Design review: a nanobody against ribosomal protein uS2c

The nanobody covers a mostly helical surface of uS2c (rps2), a small ribosomal subunit protein from Bigelowiella natans. One lysine-rich helix and its neighbors offer hydrophobic patches bordered by charged side chains, with a tryptophan further along toward the C-terminus. All structures and binding effects described here are computed, and none has been measured.

Target sequence: MNFELKNFNTIRINKNQTILIKTTNLENSSKEDTYQFILKMLKAGVHFGHKIKKWNPKMSPFIYQKLQGIHIIDIIQSYTYLKKACKLVYSKSLTDNYNTFLFVGTKKQSPIPNSIFYHASRCNSFYINNKWLSGMLTNWENTTRSINTLKYLKVYQKTNMFSKLSMKTHSIIDKKKNRLEKYFGGIQNMTSLPSTVILVGQHNEITASKECRKLGINNITILDTDCNPEFVDLFIPANDDSSSSLNLILGELQVAINIGRQKFCENLKTWKNSSSILKQI

Starting nanobody: EVQLVESGGGLVQPGGSLRLSCAASGFTFSDNYMAWYRQAPGKGRELVAGIYSDDSTSYADSVKGRFTISRDNAKNTLYLQMNSLRPEDTAVYYCARDDYTWGSYTRTDYWGQGTLVTVSS

This is the structural model for those sequences.
Amino acid sequence: MNFELKNFNTIRINKNQTILIKTTNLENSSKEDTYQFILKMLKAGVHFGHKIKKWNPKMSPFIYQKLQGIHIIDIIQSYTYLKKACKLVYSKSLTDNYNTFLFVGTKKQSPIPNSIFYHASRCNSFYINNKWLSGMLTNWENTTRSINTLKYLKVYQKTNMFSKLSMKTHSIIDKKKNRLEKYFGGIQNMTSLPSTVILVGQHNEITASKECRKLGINNITILDTDCNPEFVDLFIPANDDSSSSLNLILGELQVAINIGRQKFCENLKTWKNSSSILKQI
Amino acid sequence: EVQLVESGGGLVQPGGSLRLSCAASGFTFSDNYMAWYRQAPGKGRELVAGIYSDDSTSYADSVKGRFTISRDNAKNTLYLQMNSLRPEDTAVYYCARDDYTWGSYTRTDYWGQGTLVTVSS
Repeated sequence: MNFELKNFNTIRINKNQTILIKTTNLENSSKEDTYQFILKMLKAGVHFGHKIKKWNPKMSPFIYQKLQGIHIIDIIQSYTYLKKACKLVYSKSLTDNYNTFLFVGTKKQSPIPNSIFYHASRCNSFYINNKWLSGMLTNWENTTRSINTLKYLKVYQKTNMFSKLSMKTHSIIDKKKNRLEKYFGGIQNMTSLPSTVILVGQHNEITASKECRKLGINNITILDTDCNPEFVDLFIPANDDSSSSLNLILGELQVAINIGRQKFCENLKTWKNSSSILKQI
Repeated sequence: EVQLVESGGGLVQPGGSLRLSCAASGFTFSDNYMAWYRQAPGKGRELVAGIYSDDSTSYADSVKGRFTISRDNAKNTLYLQMNSLRPEDTAVYYCARDDYTWGSYTRTDYWGQGTLVTVSS
């Protein structure tokens, strides 16, 4: 393994692990804060890619080196793209429209569905973490009908008329409600299409990615070394297999969304005060 | 010091067009959310249009298809092209910039003093 030695600094992530970082990628005014966050990313394993033979060659610009049969992602680029994504979602969260963000990640036998649910829930955003059904966004009218059916069944199950139905009818309605909850529970309060979709696990979510592209919806994706960056508007080159990596990245997006929503609430308060002053003149 | 200065407001007949400009000074005009707001007499301030760091845009429903937000990062200037103007578009129009520093989680907004647009026959 060969490194370009000039213009590099080293970061020690523990006693046995060290990585080189180009000095030209560090910002002067926040070098210590940047350094500490990069250490946090390294400790979370953000830089660990897939096995070398599973890579997509188009991810080559984002691969730092090969180590022990896997690709190591360039952590400086991971940091830079995460910063850009956080800035974008902050600005898009300057609104009272909670339909803005949809988090998508359905890969079974991985930390993705749980991480998606956890972080979307904590920034009052919507999610699909079980299965992406074809047409969920491109056929929004049908999706809205499915959402309304779910809401109706949840209310209907609490009525006296429902309690009087046969056991067979109870089971049919329960099965239908449970299926709808499984697929649409995370979007049941959505009233319009999102403006931004955050995707994890490109291979499992290719249909969702294509639907975003067709509708002109911004797509932010965590891309591991086996992914295609050409299908995405904004991406974060990062490990998408580890819970600690996902929770760090999605956590920063969650915080940025919450900060922007808080700022919007503060702006509304200022605007109300300004309106009162103008009326007095 | 950060300053935003709007220009291009004026009197125009219904159906007419105006182009508002917002010149920025005291900072670099890159990669931040910028927006146009308006405030009609006796009303609250409302968002008209926004442009995001990826150059995507958003519009209030009342102006979609009639107004276009754009910016020129080389000139540090934000624009609002207003077409098919209606009397209800009469307002003071404000340019705004929202700065967000990821890492420190610092957020600051800046407002211009406004430019008056009057649409009347």

Numbering is sequential along each chain, not an antibody scheme. In the starting model, the binder's CDR1 and CDR2 lie along target residues K87 to L94. In CDR3, W102 sits among target F37, Y79, L82, K83, C86 and E252, while D98, Y100 and R107 gather around target Y90. The binder's framework rests against target W271. This nanobody is the first working design.

The first variant makes four CDR3 changes: D to N at position 98, Y to I at 100, W to Q at 102 and R to H at 107. Predicted affinity decreases sharply. The old side chains supply a hydrogen bond to target Y90, aromatic packing against the helices and a salt bridge to target E266. The variant cannot be placed reliably, so its contacts are unknown. Losing aromatic bulk is a plausible cause, but no single change can be blamed, and none is kept.

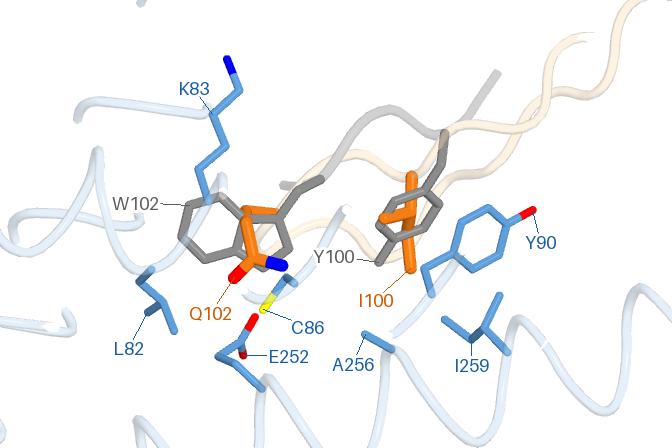
W to Q at 102 and Y to I at 100, with old side chains gray, new ones orange and target residues, including C86, Y90 and E252, blue. These views use one predicted model apiece and draw its polar contacts as dashes; the text goes by what most predictions agree on, which may be fewer bonds.

The next variant combines N to Q at position 32, Y to K at 52, Y to I at 100 and W to H at 102. It is expected to be a far weaker binder. In the working design, binder N32 hydrogen bonds to target K87, and binder Y52 lies against target L88, S91 and K92. A lysine at 52 would bring positive charge to an already basic helix, while the CDR3 changes shrink well-packed rings. With no trustworthy pose, these explanations remain guesses. The starting design stays.

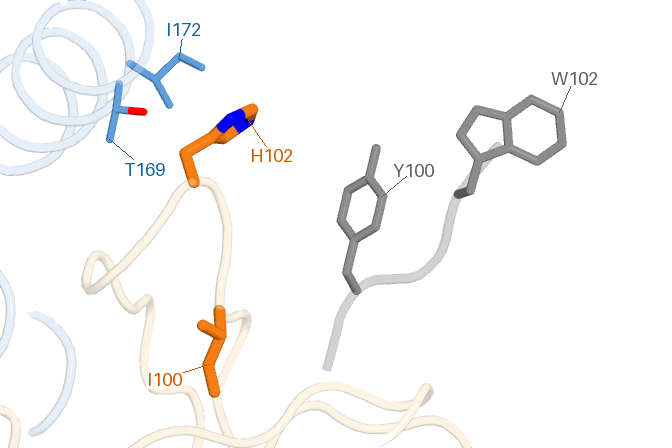
W to H at 102 and Y to I at 100, with the old binder laid onto the new pose and target T169 and I172 drawn.

Another variant changes N to E at position 32, T to R at 106, R to Y at 107 and Y to H at 110. Predicted affinity increases slightly. Binder E32 forms a salt bridge with target K87 where asparagine made a hydrogen bond. Binder Y107 keeps the arginine's packing against target Y90, I259 and K263, and trades the salt bridge to E266 for a hydrogen bond. This removes a positive charge from beside target K263, which may help, though the effect is not isolated. Binder positions 106 and 110 make no lasting contact before or after. All four changes enter the working design.

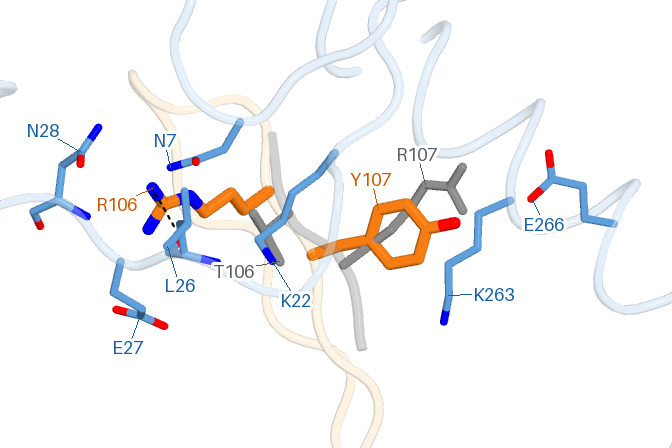
R to Y at 107 and T to R at 106, with target residues including K22, E27, K263 and E266.

Changing E to N at position 32 together with D to T at 99 gives what is expected to be a much weaker binder. Both acids form salt bridges with target K87 in the working design, and without them the model finds no dependable pose. Since the starting design accommodates N32, suspicion falls on the loss of D99 in CDR3, although that change is not tested alone. Both are dropped.

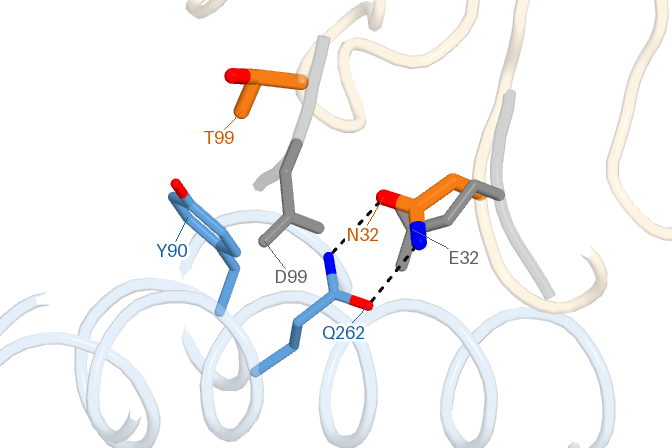
D to T at 99 and E to N at 32, with the old binder overlaid on the new pose and target Y90 and Q262 drawn.

With E to A at position 32 alone, predicted affinity increases. The salt bridge from this CDR1 position to target K87 disappears, and alanine makes no stable contact of its own. The pose shifts, and the backbone of binder Y100 gains a hydrogen bond to K87. The glutamate's bridge is evidently dispensable, perhaps because it does not repay the cost of desolvating a charge and fixing a flexible side chain. A32 joins the working design.

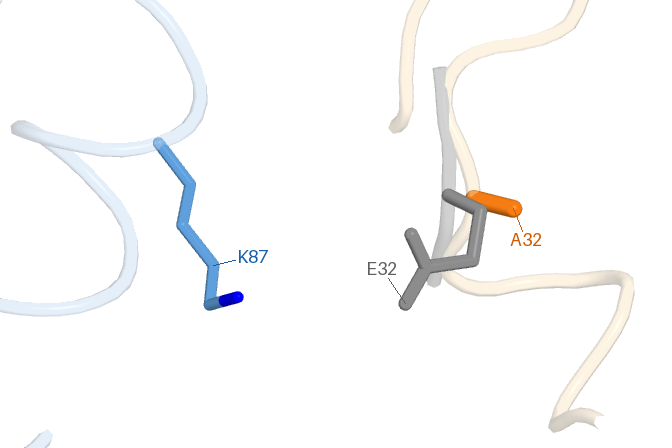
E to A at 32, shown with target K87.

The following variant changes S to D at position 30 and A to N at 32. Predicted affinity is about the same. Binder position 30 stays out of steady contact, and N32 only grazes target K87. The backbone bond from binder Y100 to K87 is lost at no apparent cost, which suggests that this bond alone does not explain alanine's advantage over glutamate. The working design is unchanged.

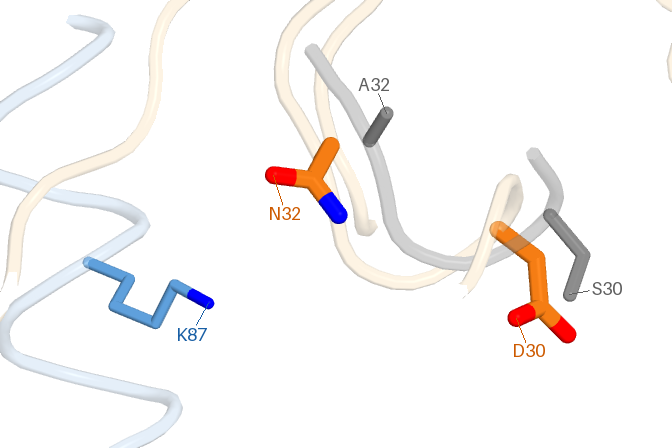
A to N at 32 and S to D at 30, shown with target K87.

Pairing A to N at position 32 with T to V at 101 also leaves predicted affinity essentially level. Neither position holds a contact with the target, before or after. Nearby in CDR3, the G103 backbone gains a hydrogen bond to target K22, and binder Y105 settles against target F8 and K22. These additions bring no net benefit, and neither change is carried forward.

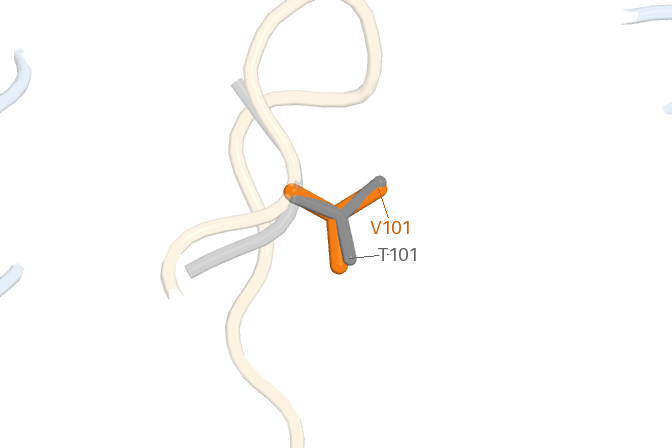
T to V at 101, with no target residue near enough to draw.

Next come G to P at position 103 and S to G at 104, both in CDR3. The variant is expected to be a far weaker binder. Neither original residue touches the target consistently. In the variant, P103 lies against target F37 and makes backbone hydrogen bonds to target T34 and Y79, while G104 bonds backbone to backbone with target S30. These contacts belong to a different pose and do not explain the loss. Proline restricts a backbone and glycine loosens it, so the pair may reshape the loop that presents W102. Both changes are discarded.

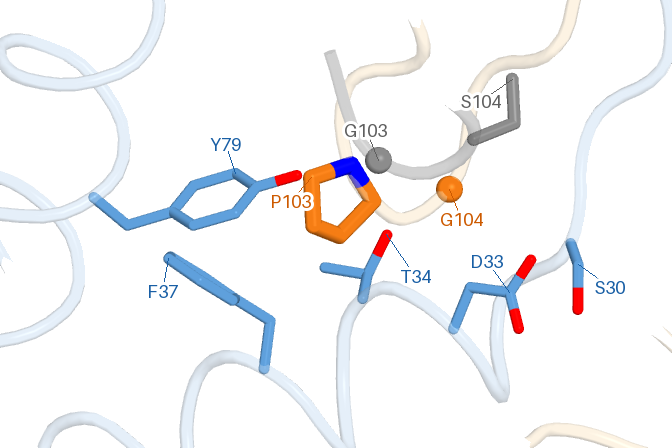
G to P at 103 and S to G at 104, with target S30, D33, T34, F37 and Y79.

In CDR2, a variant changes S to N at position 53 and S to R at 58. Predicted affinity increases. Binder S53 only brushes target L88, and S58 has no regular partner. Now N53 rests against target K84 and hydrogen bonds to its backbone, while R58 bonds to the backbone of target L94. The pose shifts, and binder S56 loses its hydrogen bond to target K92. The longer side chains seem to reach backbone groups that serine cannot. The pair enters the working design.

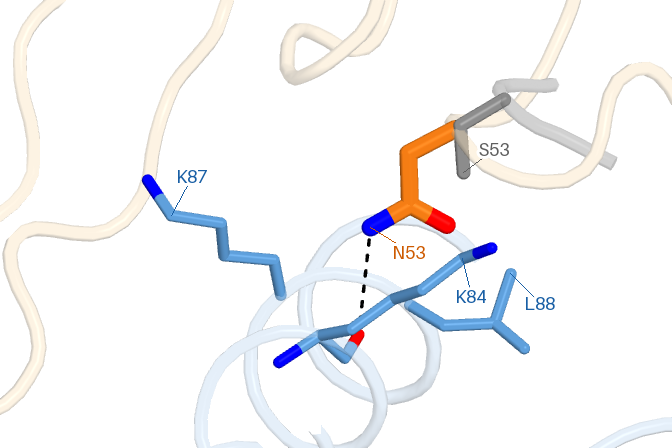
S to N at 53, with target K84, K87 and L88.

A variant with A to N at position 32, N to P at 53 and R to S at 58 shows a large decrease in predicted affinity. The bonds to the backbone of target K84 and L94 vanish. Proline cannot donate a hydrogen bond and only skims target L88 and S91, while binder N32 scarcely reaches target K87. Binder S56 regains target K92, but Y52 loses its packing on target L88. A loosened CDR2 grip is the likely reason, and the working design stands.

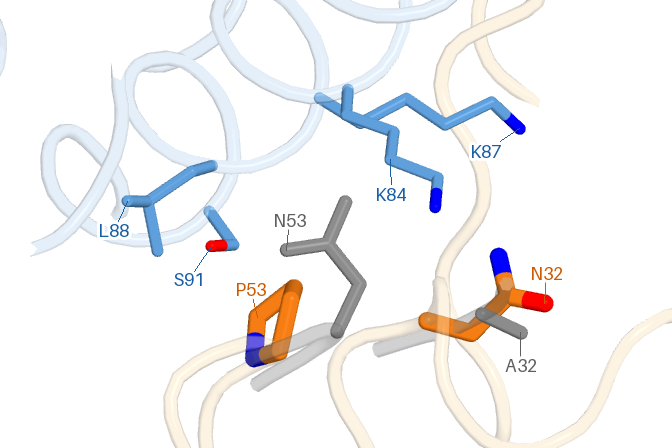
N to P at 53 and A to N at 32, with target K84, K87, L88 and S91.

Changing Y to H at position 105 makes little difference to predicted affinity. Like tyrosine, histidine hydrogen bonds to target E252 and lies against E252 and V255, so either polar ring appears to serve in this part of CDR3. Elsewhere, binder W102 loses its hydrogen bond to E252, while binder D31, Q39 and R58 gain contacts with target K87, S275 and T95, respectively. Y105 is retained.

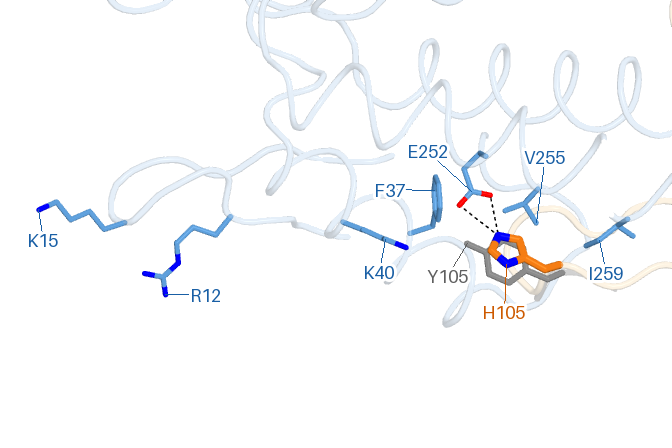
Y to H at 105, with target residues including E252, V255 and I259.

With R to H at position 58, the nanobody is expected to be a weaker binder. The shorter histidine loses the bond to the backbone of target L94 and makes only glancing contact with T95. The rest of CDR2 rearranges: N53 gives up its bond to target K84 for contacts with L88 and S91, binder Y52 leaves L88, and binder D54 gains a salt bridge to target K92. This single change suggests that arginine's reach helps position the loop, and R58 stays.

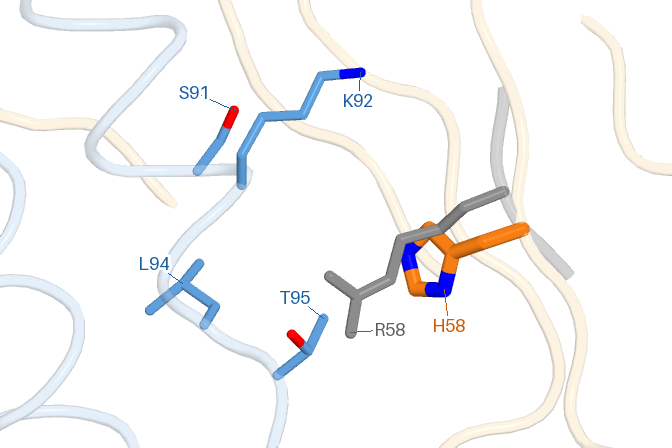
R to H at 58, with target S91, K92, L94 and T95.

Another variant changes A to D at position 32, N to S at 53 and R to S at 58. Predicted affinity decreases greatly. Binder D32 forms a salt bridge with target K87, but the serines lose the bonds to the backbone of target K84 and L94. As the pose shifts, binder Y52 leaves target L88 and binder Y100 loses its backbone bond to K87. New contacts from binder S56 to target K92 and from Y105 to target I259 do not compensate. Both the acid at 32 and the shortened CDR2 side chains may contribute, and none of the changes is adopted.

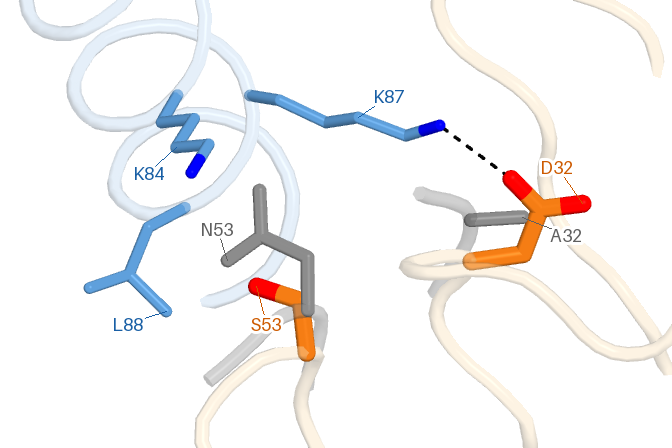
N to S at 53 and A to D at 32, with target K84, K87 and L88.

After a change of G to L at position 103, predicted affinity holds roughly steady. Glycine hardly meets target F37, whereas leucine packs against both F37 and Y79. Binder D31 and Q39 also gain contacts, but binder N53 loses its bond to the backbone of target K84. The gains and the loss may cancel. The working design keeps G103.

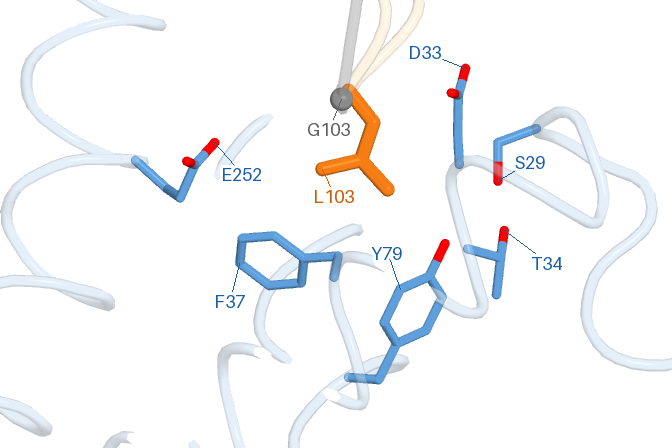
G to L at 103, with target residues including T34, F37 and Y79.

The best design overall is the working design that gained N53 and R58. It also differs from the start by A32, R106, Y107 and H110, and it is expected to be a far stronger binder than the starting nanobody, with a confidently modelled interface.

Final nanobody: EVQLVESGGGLVQPGGSLRLSCAASGFTFSDAYMAWYRQAPGKGRELVAGIYNDDSTRYADSVKGRFTISRDNAKNTLYLQMNSLRPEDTAVYYCARDDYTWGSYRYTDHWGQGTLVTVSS

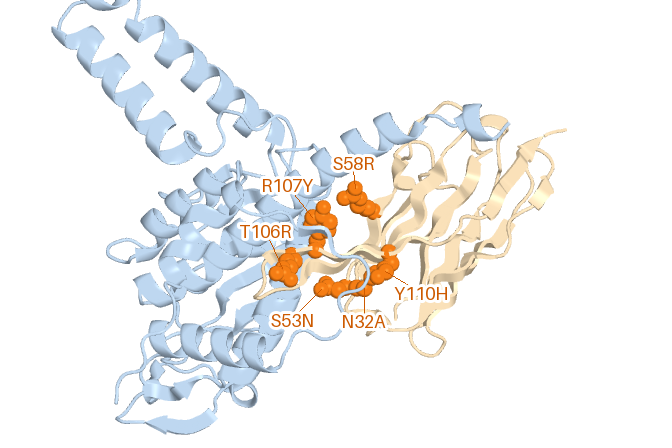
The whole final complex, with the target pale blue, the binder pale orange and side chains that differ from the start as orange spheres.

Against this surface, the predictions favor an aromatic CDR3 edged with acids. Binder W102 fills the site around target F37, Y79 and C86, binder Y100 and Y107 cover target Y90 and I259, and either tyrosine or histidine at 105 serves target E252. Binder D99 pairs with target K87, and D98 and D109 with target K263. Binder Y33 and Y52 lie along the lysine-rich helix, while framework Y37, R45 and W111 surround target W271. Most of these roles rest on modelled contacts or combined changes. The evidence from single changes favors arginine over histidine at 58 and alanine over glutamate at 32, where asparagine also seems acceptable. N53 is favored in company with R58.

The predictions argue against shortening those CDR2 hydrogen bond donors, replacing Y100 and W102 together, removing D99 when 32 is neutral, or putting proline and glycine at 103 and 104. They also favor judging the whole pose, since an added salt bridge or packing contact often brings no increase in predicted affinity.